Scientist: The target is an HTH hxlR-type domain-containing protein from Flavobacterium, possibly just one domain of it: MKIKTQDNFPQNNPETSDAVANKNDIIPIMDALYVINGKWRIPIMITLMEGSKRFGEIQKEIDKITSKVLAHELKEMELNSFVEKKTCDESPLRAEYTLTQYSLLLEPVLSSLRDFGILHRKKIREQAV

The starting binder is an antibody Fv, numbered sequentially along each chain: VH: EVQLVQSGPELKKPGASVKVSCKASGYTLTDYPINWVRQAPGQGLEWMGWIITDVAKPTYADDFKGRFVFSLDTSVSTAYLQISSLKAEDTAVYYCERILGYSNWGQGTLVTVSS VL: DIQVTQSPSSLSASVGDRVTITCITSTDVRKALNWYQQKPGKVPKLLISGASNLQPGVPSRFSGSGSGTDFTLTISSLQPEDVATYYCLQKRYLPYTFGQGTKVEIK

Folding the sequences together gives this model.
Amino acid sequence: MKIKTQDNFPQNNPETSDAVANKNDIIPIMDALYVINGKWRIPIMITLMEGSKRFGEIQKEIDKITSKVLAHELKEMELNSFVEKKTCDESPLRAEYTLTQYSLLLEPVLSSLRDFGILHRKKIREQAV
Amino acid sequence: EVQLVQSGPELKKPGASVKVSCKASGYTLTDYPINWVRQAPGQGLEWMGWIITDVAKPTYADDFKGRFVFSLDTSVSTAYLQISSLKAEDTAVYYCERILGYSNWGQGTLVTVSS
Amino acid sequence: DIQVTQSPSSLSASVGDRVTITCITSTDVRKALNWYQQKPGKVPKLLISGASNLQPGVPSRFSGSGSGTDFTLTISSLQPEDVATYYCLQKRYLPYTFGQGTKVEIK
Repeated sequence: MKIKTQDNFPQNNPETSDAVANKNDIIPIMDALYVINGKWRIPIMITLMEGSKRFGEIQKEIDKITSKVLAHELKEMELNSFVEKKTCDESPLRAEYTLTQYSLLLEPVLSSLRDFGILHRKKIREQAV
Repeated sequence: EVQLVQSGPELKKPGASVKVSCKASGYTLTDYPINWVRQAPGQGLEWMGWIITDVAKPTYADDFKGRFVFSLDTSVSTAYLQISSLKAEDTAVYYCERILGYSNWGQGTLVTVSS
Repeated sequence: DIQVTQSPSSLSASVGDRVTITCITSTDVRKALNWYQQKPGKVPKLLISGASNLQPGVPSRFSGSGSGTDFTLTISSLQPEDVATYYCLQKRYLPYTFGQGTKVEIK
């Protein structure tokens, strides 16, 4: 559950619960999770790391995504400045999507998530034996 | 006519510092990221990292964390690579490359480190 | 780090020959692989992005294929101006990693 804006706690009080100290960490972490969360955003980003692609090309690369869902996700990613839609003036029906420079800020984050996911999956498999 | 023009060759002693410049023209520096790529003499290409130019945020490959610093001066449309505490193994050609649009390379800067 | 291994390390072929260079990655990088050409004494040049997308101005005798871990750069009919070292680069995972290069010569 996302941490909502709360009453301001005194920041000079070391006896205040960790909730006050954690506001400076929790809200930014939750914002980052909100941006990358969802079934489709990371798969779309990974697909576009390969280069600019037309809508249909993205859809083919992501198993089981519908056109309606892909359109919604691409629009959300545009609004968050991760994706831009490029139209060709000579051929406007051939719009392409590309990752923005801003989206590259996510690559170290995704790298860390991947590394953790690999280790965690290994740990869980070893427990099941 | 996008161009990346790098500073000239450098001859340095171990322990010194060097700052390689990469001046961009034909586009706005802050519109595209800049890669830095190293090529030691007779060797292949090595990705050093990039700088996200709209927020001046670098990312380094592990071998280049520490002594290597990417920076920008947007007032002169220039990206920089600074190497401190130079070692003999830093001898190489250093390239800047604009990415995410078309790929455009600087001409390379030879840094020679010898006693 | 993702290991990227090119083969062969060098080759020599006659004008008109079909040349094939391979690039093997240690993990699945999908199609996030570029090919670069570096002619002697020159700066590198991007030939192919996304495994198979030929860059503007690159002769059609160059082609790329592959996905996952196995990638190929093909020169359908080698020309004298193709003498160069060719590099692949995986760009799926940080840090990005180049292959060690393949030197192509005429003879």

Where does it sit?

Colleague: On a mostly helical surface. The heavy-chain loops surround target Q101, L104 and L105. The light-chain loops reach target I46, the acidic E50, E61 and E107, and P108 and R114. All structures and outcomes here are computed, not measured.

Scientist: The baseline is our best design so far. What does the first step, heavy-chain L100->F + light-chain Y96->A, do?

Colleague: It ranks far worse and is dropped. In the baseline, heavy-chain L100 rests against target Q101 and L104, and light-chain Y96 hydrogen-bonds to target E107. The edited antibody cannot be placed reliably, so contacts cannot tell us which edit is responsible.

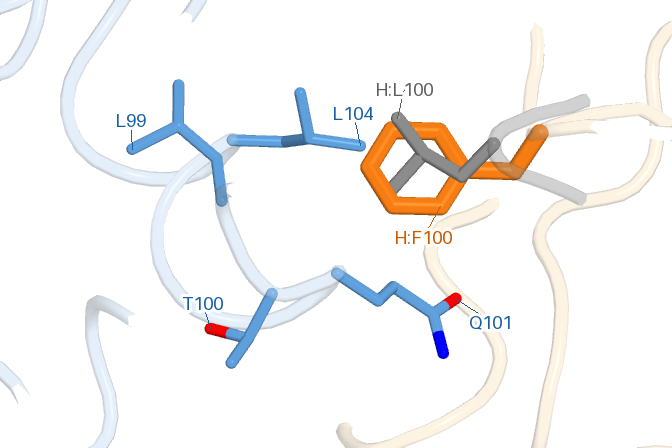
Heavy-chain L100->F near target Q101 and L104, with the old side chain gray, the new one orange and target residues blue. The close-ups each come from a single predicted structure, whose polar contacts are dashed; the text goes by what most predictions agree on, which may be fewer bonds.

Scientist: And heavy-chain L100->Y alone?

Colleague: The modelled interaction gets weaker, so leucine stays. This CDR-H3 tyrosine still touches target Q101 and L104 and adds T100. Despite the extra contact, a broad, rigid ring may fit less comfortably.

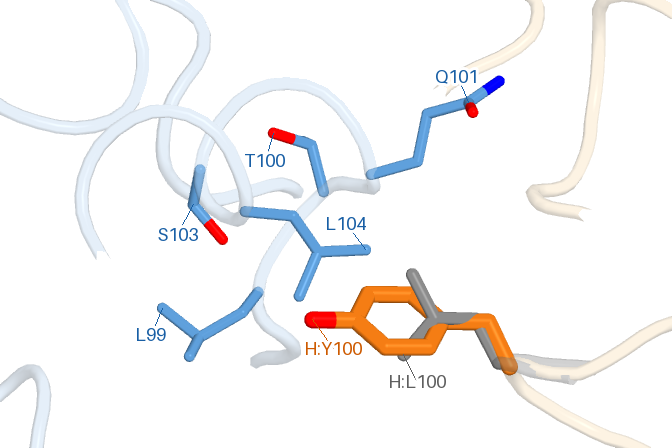
Heavy-chain L100->Y beside target T100, Q101 and L104.

Scientist: What about light-chain R92->M, in CDR-L3?

Colleague: A predicted gain, and the new baseline. Arginine packs against target I46, whereas methionine reaches both I46 and M49. Light-chain R30 also settles against that isoleucine. A flexible, uncharged side chain plausibly suits this hydrophobic patch.

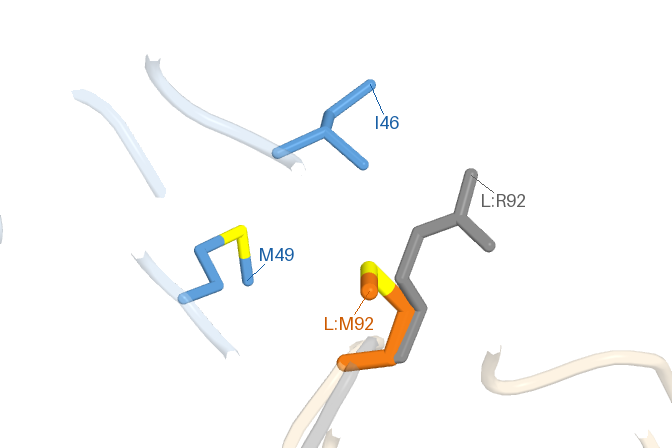
Light-chain R92->M with target I46 and M49.

Scientist: Heavy-chain D31->N + Y32->T?

Colleague: The ranking hardly moves, and neither is kept. Both CDR-H1 positions only graze target Q101, before and after, so their side chains seem to matter little. Heavy-chain L100 shifts its contact from target L104 to T100.

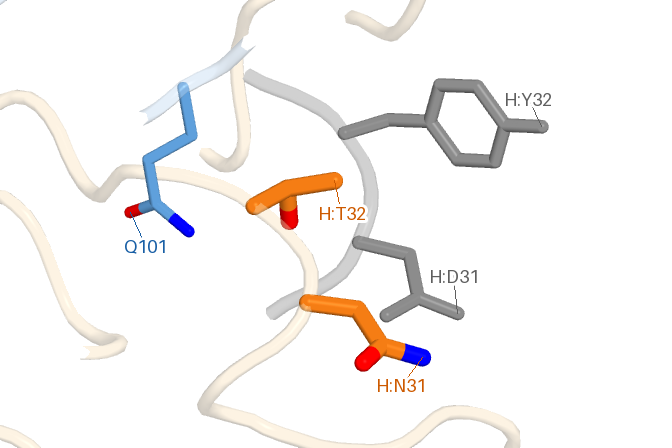
Heavy-chain D31->N + Y32->T near target Q101.

Scientist: How does the neighboring edit, heavy-chain P33->A, fare?

Colleague: It is computed to be neutral, so proline remains. Its packing against target Q101 and L104 gives way to a backbone hydrogen bond with Q101, perhaps an even trade.

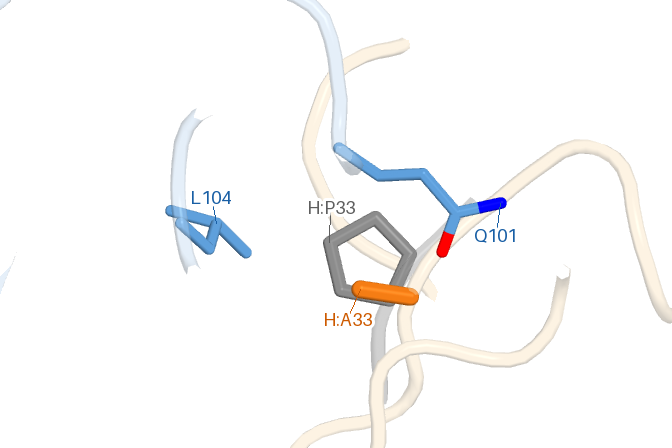
Heavy-chain P33->A with target Q101 and L104.

Scientist: Next, heavy-chain D54->E + light-chain N53->R.

Colleague: The modelled interaction gets stronger, and both enter the baseline. Heavy-chain position 54 goes from packing against target Q101 to a backbone hydrogen bond with it. Light-chain N53, in CDR-L2, has no stable contact, but arginine reaches the target's S52 backbone with a hydrogen bond and E96 with a salt bridge. That longer, positive side chain is an appealing explanation, though neither edit is tested alone.

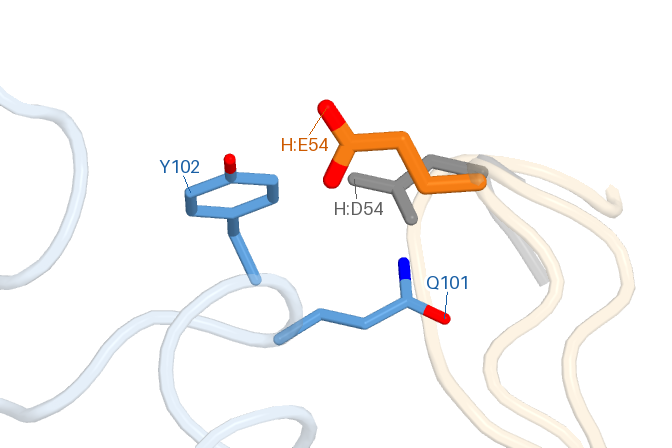
Heavy-chain D54->E beside target Q101 and Y102.

Scientist: What happens with heavy-chain P33->E?

Colleague: It is expected to hurt, and is discarded. Glutamate keeps proline's contact with target L104 and makes a backbone hydrogen bond to Q101, but heavy-chain E54 loses its own bond to that glutamine. Since alanine is tolerated, the trouble may be a larger, charged group beside the target's leucine.

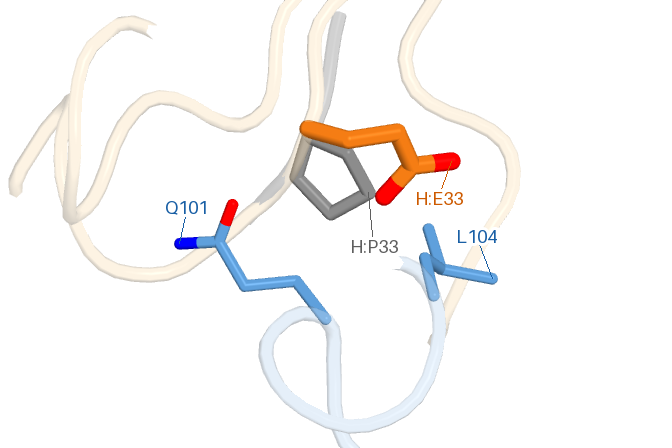
Heavy-chain P33->E near target Q101 and L104, with the old binder laid onto the new pose.

Scientist: Heavy-chain A56->G + light-chain K91->H?

Colleague: No real predicted change, so the baseline stands. Heavy-chain position 56 has no lasting target contact either way. Histidine preserves lysine's hydrogen bond to the target's M49 backbone and adds packing against E50. Heavy-chain L100 again trades target L104 for T100.

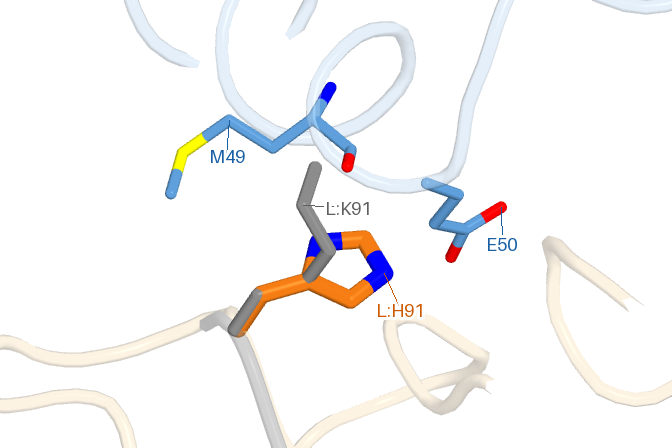
Light-chain K91->H with target M49 and E50.

Scientist: And heavy-chain K57->I + light-chain L33->V + light-chain M92->R?

Colleague: They rank about level with the baseline and are not adopted. Isoleucine lies against target L105 as lysine does, and light-chain position 33 stays off the interface. Restoring arginine loses the packing on target M49, and light-chain K91 loses its bond there, while light-chain K31 gains a salt bridge to target E61. Something may offset giving up methionine, but we cannot say what.

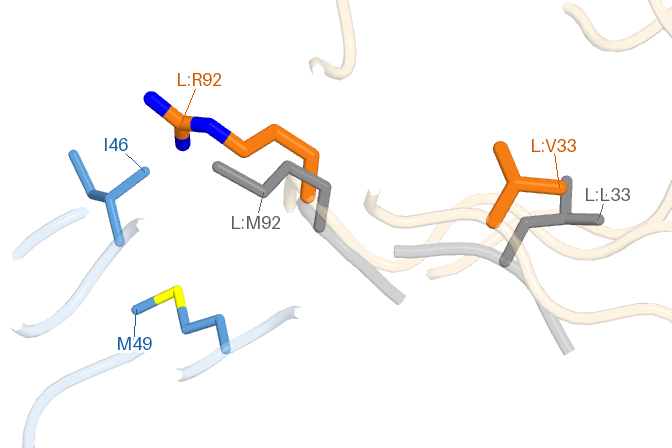
Light-chain M92->R + L33->V, with target I46 and M49.

Scientist: What does light-chain R30->N do in CDR-L1?

Colleague: It brings a predicted loss, so arginine stays. Arginine packs against target I46 and E50 and forms salt bridges with E50 and E61. The shorter, neutral asparagine merely brushes I46 and E50, and light-chain K91 loses its bond to target M49. Reach and positive charge probably both matter.

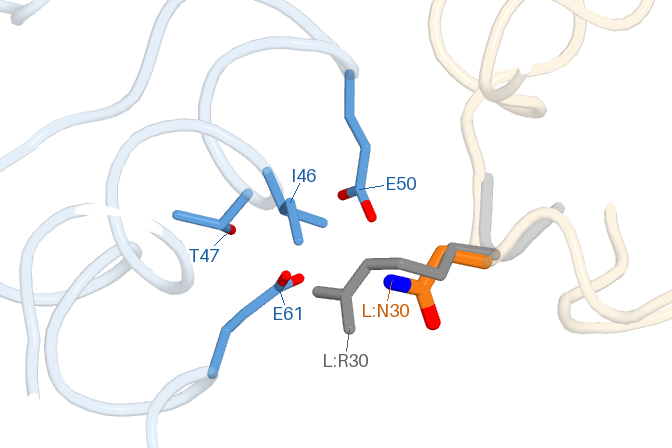
Light-chain R30->N facing target I46, E50 and E61.

Scientist: Then light-chain R30->S + K91->V?

Colleague: The modelled interaction gets much weaker, and the pair is set aside. Serine hydrogen-bonds to target E50 but replaces neither salt bridge. Valine scarcely meets target M49, where lysine bonds to the backbone. This fits a need for arginine, although valine may share the blame.

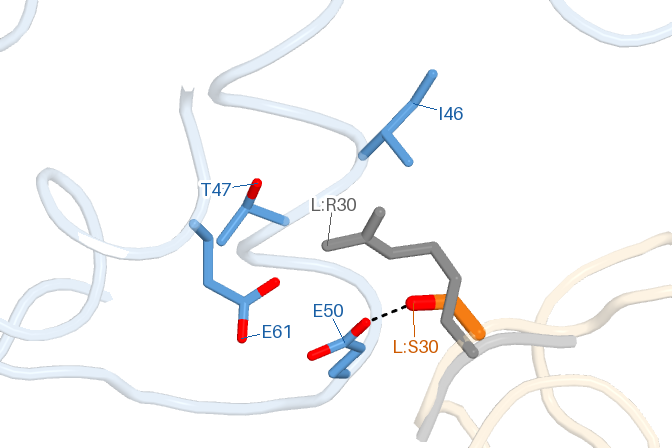
Light-chain R30->S facing target I46, E50 and E61.

Scientist: How about heavy-chain L100->I?

Colleague: It ranks much the same, and leucine is retained. Isoleucine, similar in size and chemistry, covers the same target Q101 and L104. The bond from light-chain K91 to target M49 disappears, so losing it is not always costly.

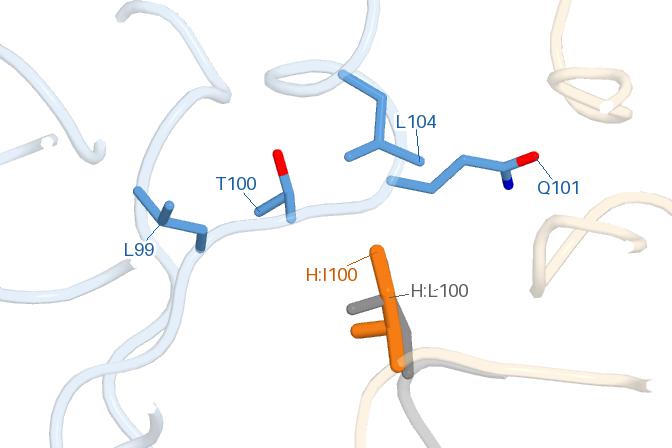
Heavy-chain L100->I beside target Q101 and L104.

Scientist: And heavy-chain I51->L?

Colleague: The prediction is essentially unchanged, as is the baseline. Either side chain at this CDR-H2 position has only a glancing contact with target Q101.

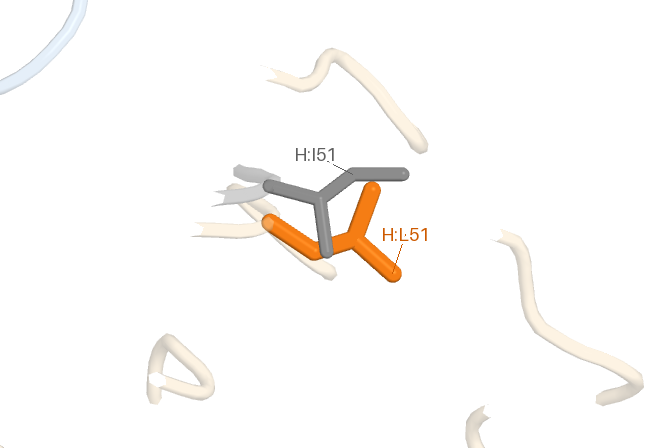
Heavy-chain I51->L, with no target residue close enough to be drawn.

Scientist: Heavy-chain Y32->E + heavy-chain L100->G + light-chain R53->Y?

Colleague: That is computed to be strongly unfavorable, and none carries forward. Heavy-chain position 32 remains peripheral, but glycine gives up the packing against target Q101 and L104. Tyrosine loses the links to target S52 and E96, only skimming target K53 and E57. Light-chain K91 also lets go of target M49. With several contacts gone together, no one edit can be blamed.

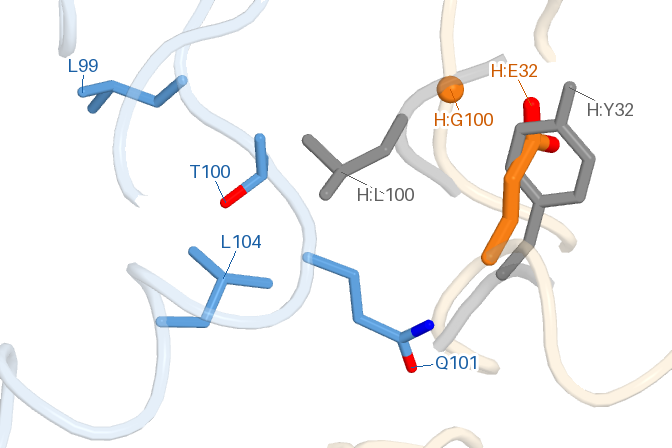
Heavy-chain L100->G + Y32->E near target Q101 and L104.

Scientist: What about heavy-chain V55->D + light-chain L94->I?

Colleague: The pair ranks worse and is left out. Aspartate loses valine's contact with target L105, and heavy-chain D31 and E54 lose their backbone bonds to target Q101. Isoleucine keeps leucine's packing against target E107 and P108 and adds a backbone hydrogen bond to S111. A charge replacing a hydrophobic contact looks the likelier cause, though it isn't isolated.

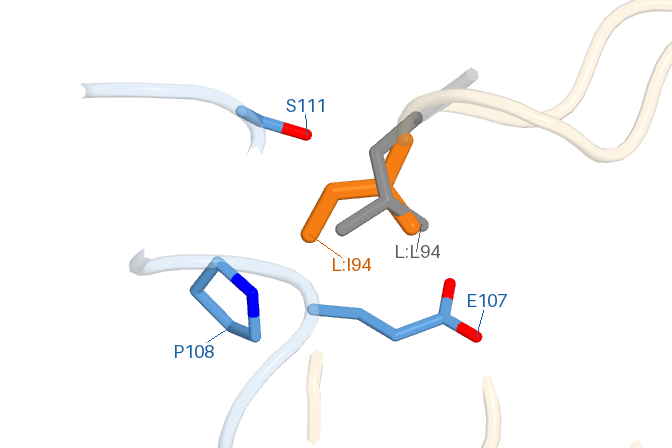
Light-chain L94->I with target E107, P108 and S111.

Scientist: Heavy-chain I52->V + heavy-chain K57->I + light-chain K91->H?

Colleague: Together they are expected to help, and become the baseline. Valine keeps the contacts with target Q101, L104 and L105, isoleucine stays against L105, and histidine keeps the bond to the M49 backbone. Heavy-chain L100 moves from target L104 to T100. These similar contacts don't explain the gain. The isoleucine and histidine each appear in earlier neutral steps, but with other partners, so valine cannot take sole credit.

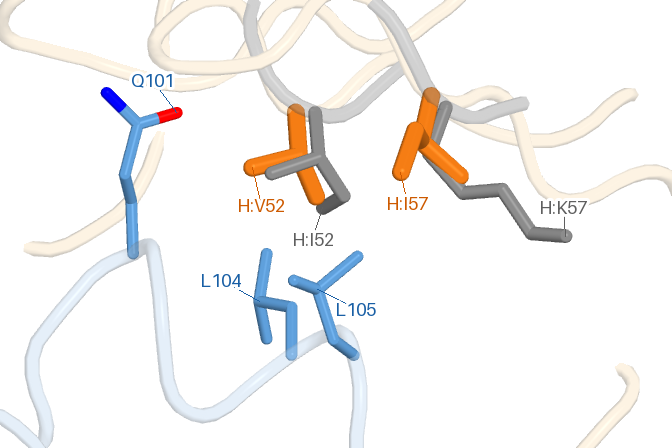
Heavy-chain I52->V + K57->I beside target Q101, L104 and L105.

Scientist: Which design is best overall?

Colleague: That one, which ranks far better than the start and has a confidently predicted interface. It carries heavy-chain I52->V + D54->E + K57->I and light-chain N53->R + K91->H + R92->M: VH: EVQLVQSGPELKKPGASVKVSCKASGYTLTDYPINWVRQAPGQGLEWMGWIVTEVAIPTYADDFKGRFVFSLDTSVSTAYLQISSLKAEDTAVYYCERILGYSNWGQGTLVTVSS VL: DIQVTQSPSSLSASVGDRVTITCITSTDVRKALNWYQQKPGKVPKLLISGASRLQPGVPSRFSGSGSGTDFTLTISSLQPEDVATYYCLQHMYLPYTFGQGTKVEIK

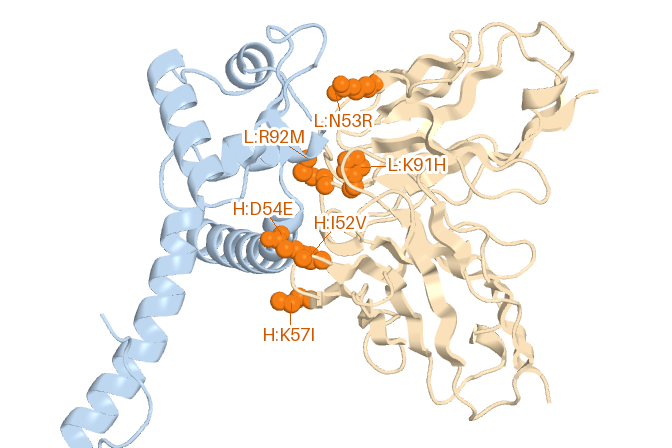
The final complex, with the target pale blue, the binder pale orange and side chains that differ from the start as orange spheres.

Scientist: So what does this target want from a binder?

Colleague: The predictions favor hydrogen bonds around target Q101, supplied by heavy-chain T30, D31 and T53, beside a hydrophobic cover for target L104 and L105 from heavy-chain P33, W50, V52, V55 and I57. Heavy-chain position 100 does best with a medium aliphatic side chain, leucine or isoleucine.

Toward the target's acidic residues, they favor long, positive side chains: light-chain R30 for target E50 and E61, and probably light-chain R53 for target E96. Light-chain M92 suits target I46 and M49, with light-chain H91 bonding to the backbone alongside. The best design also keeps the hydrogen bond from light-chain Y96 to target E107.

They disfavor tyrosine at heavy-chain 100, glutamate at heavy-chain 33, and short, neutral replacements for light-chain R30. Phenylalanine or glycine at heavy-chain 100 and aspartate at heavy-chain 55 also look worth avoiding, though those appear only alongside other edits.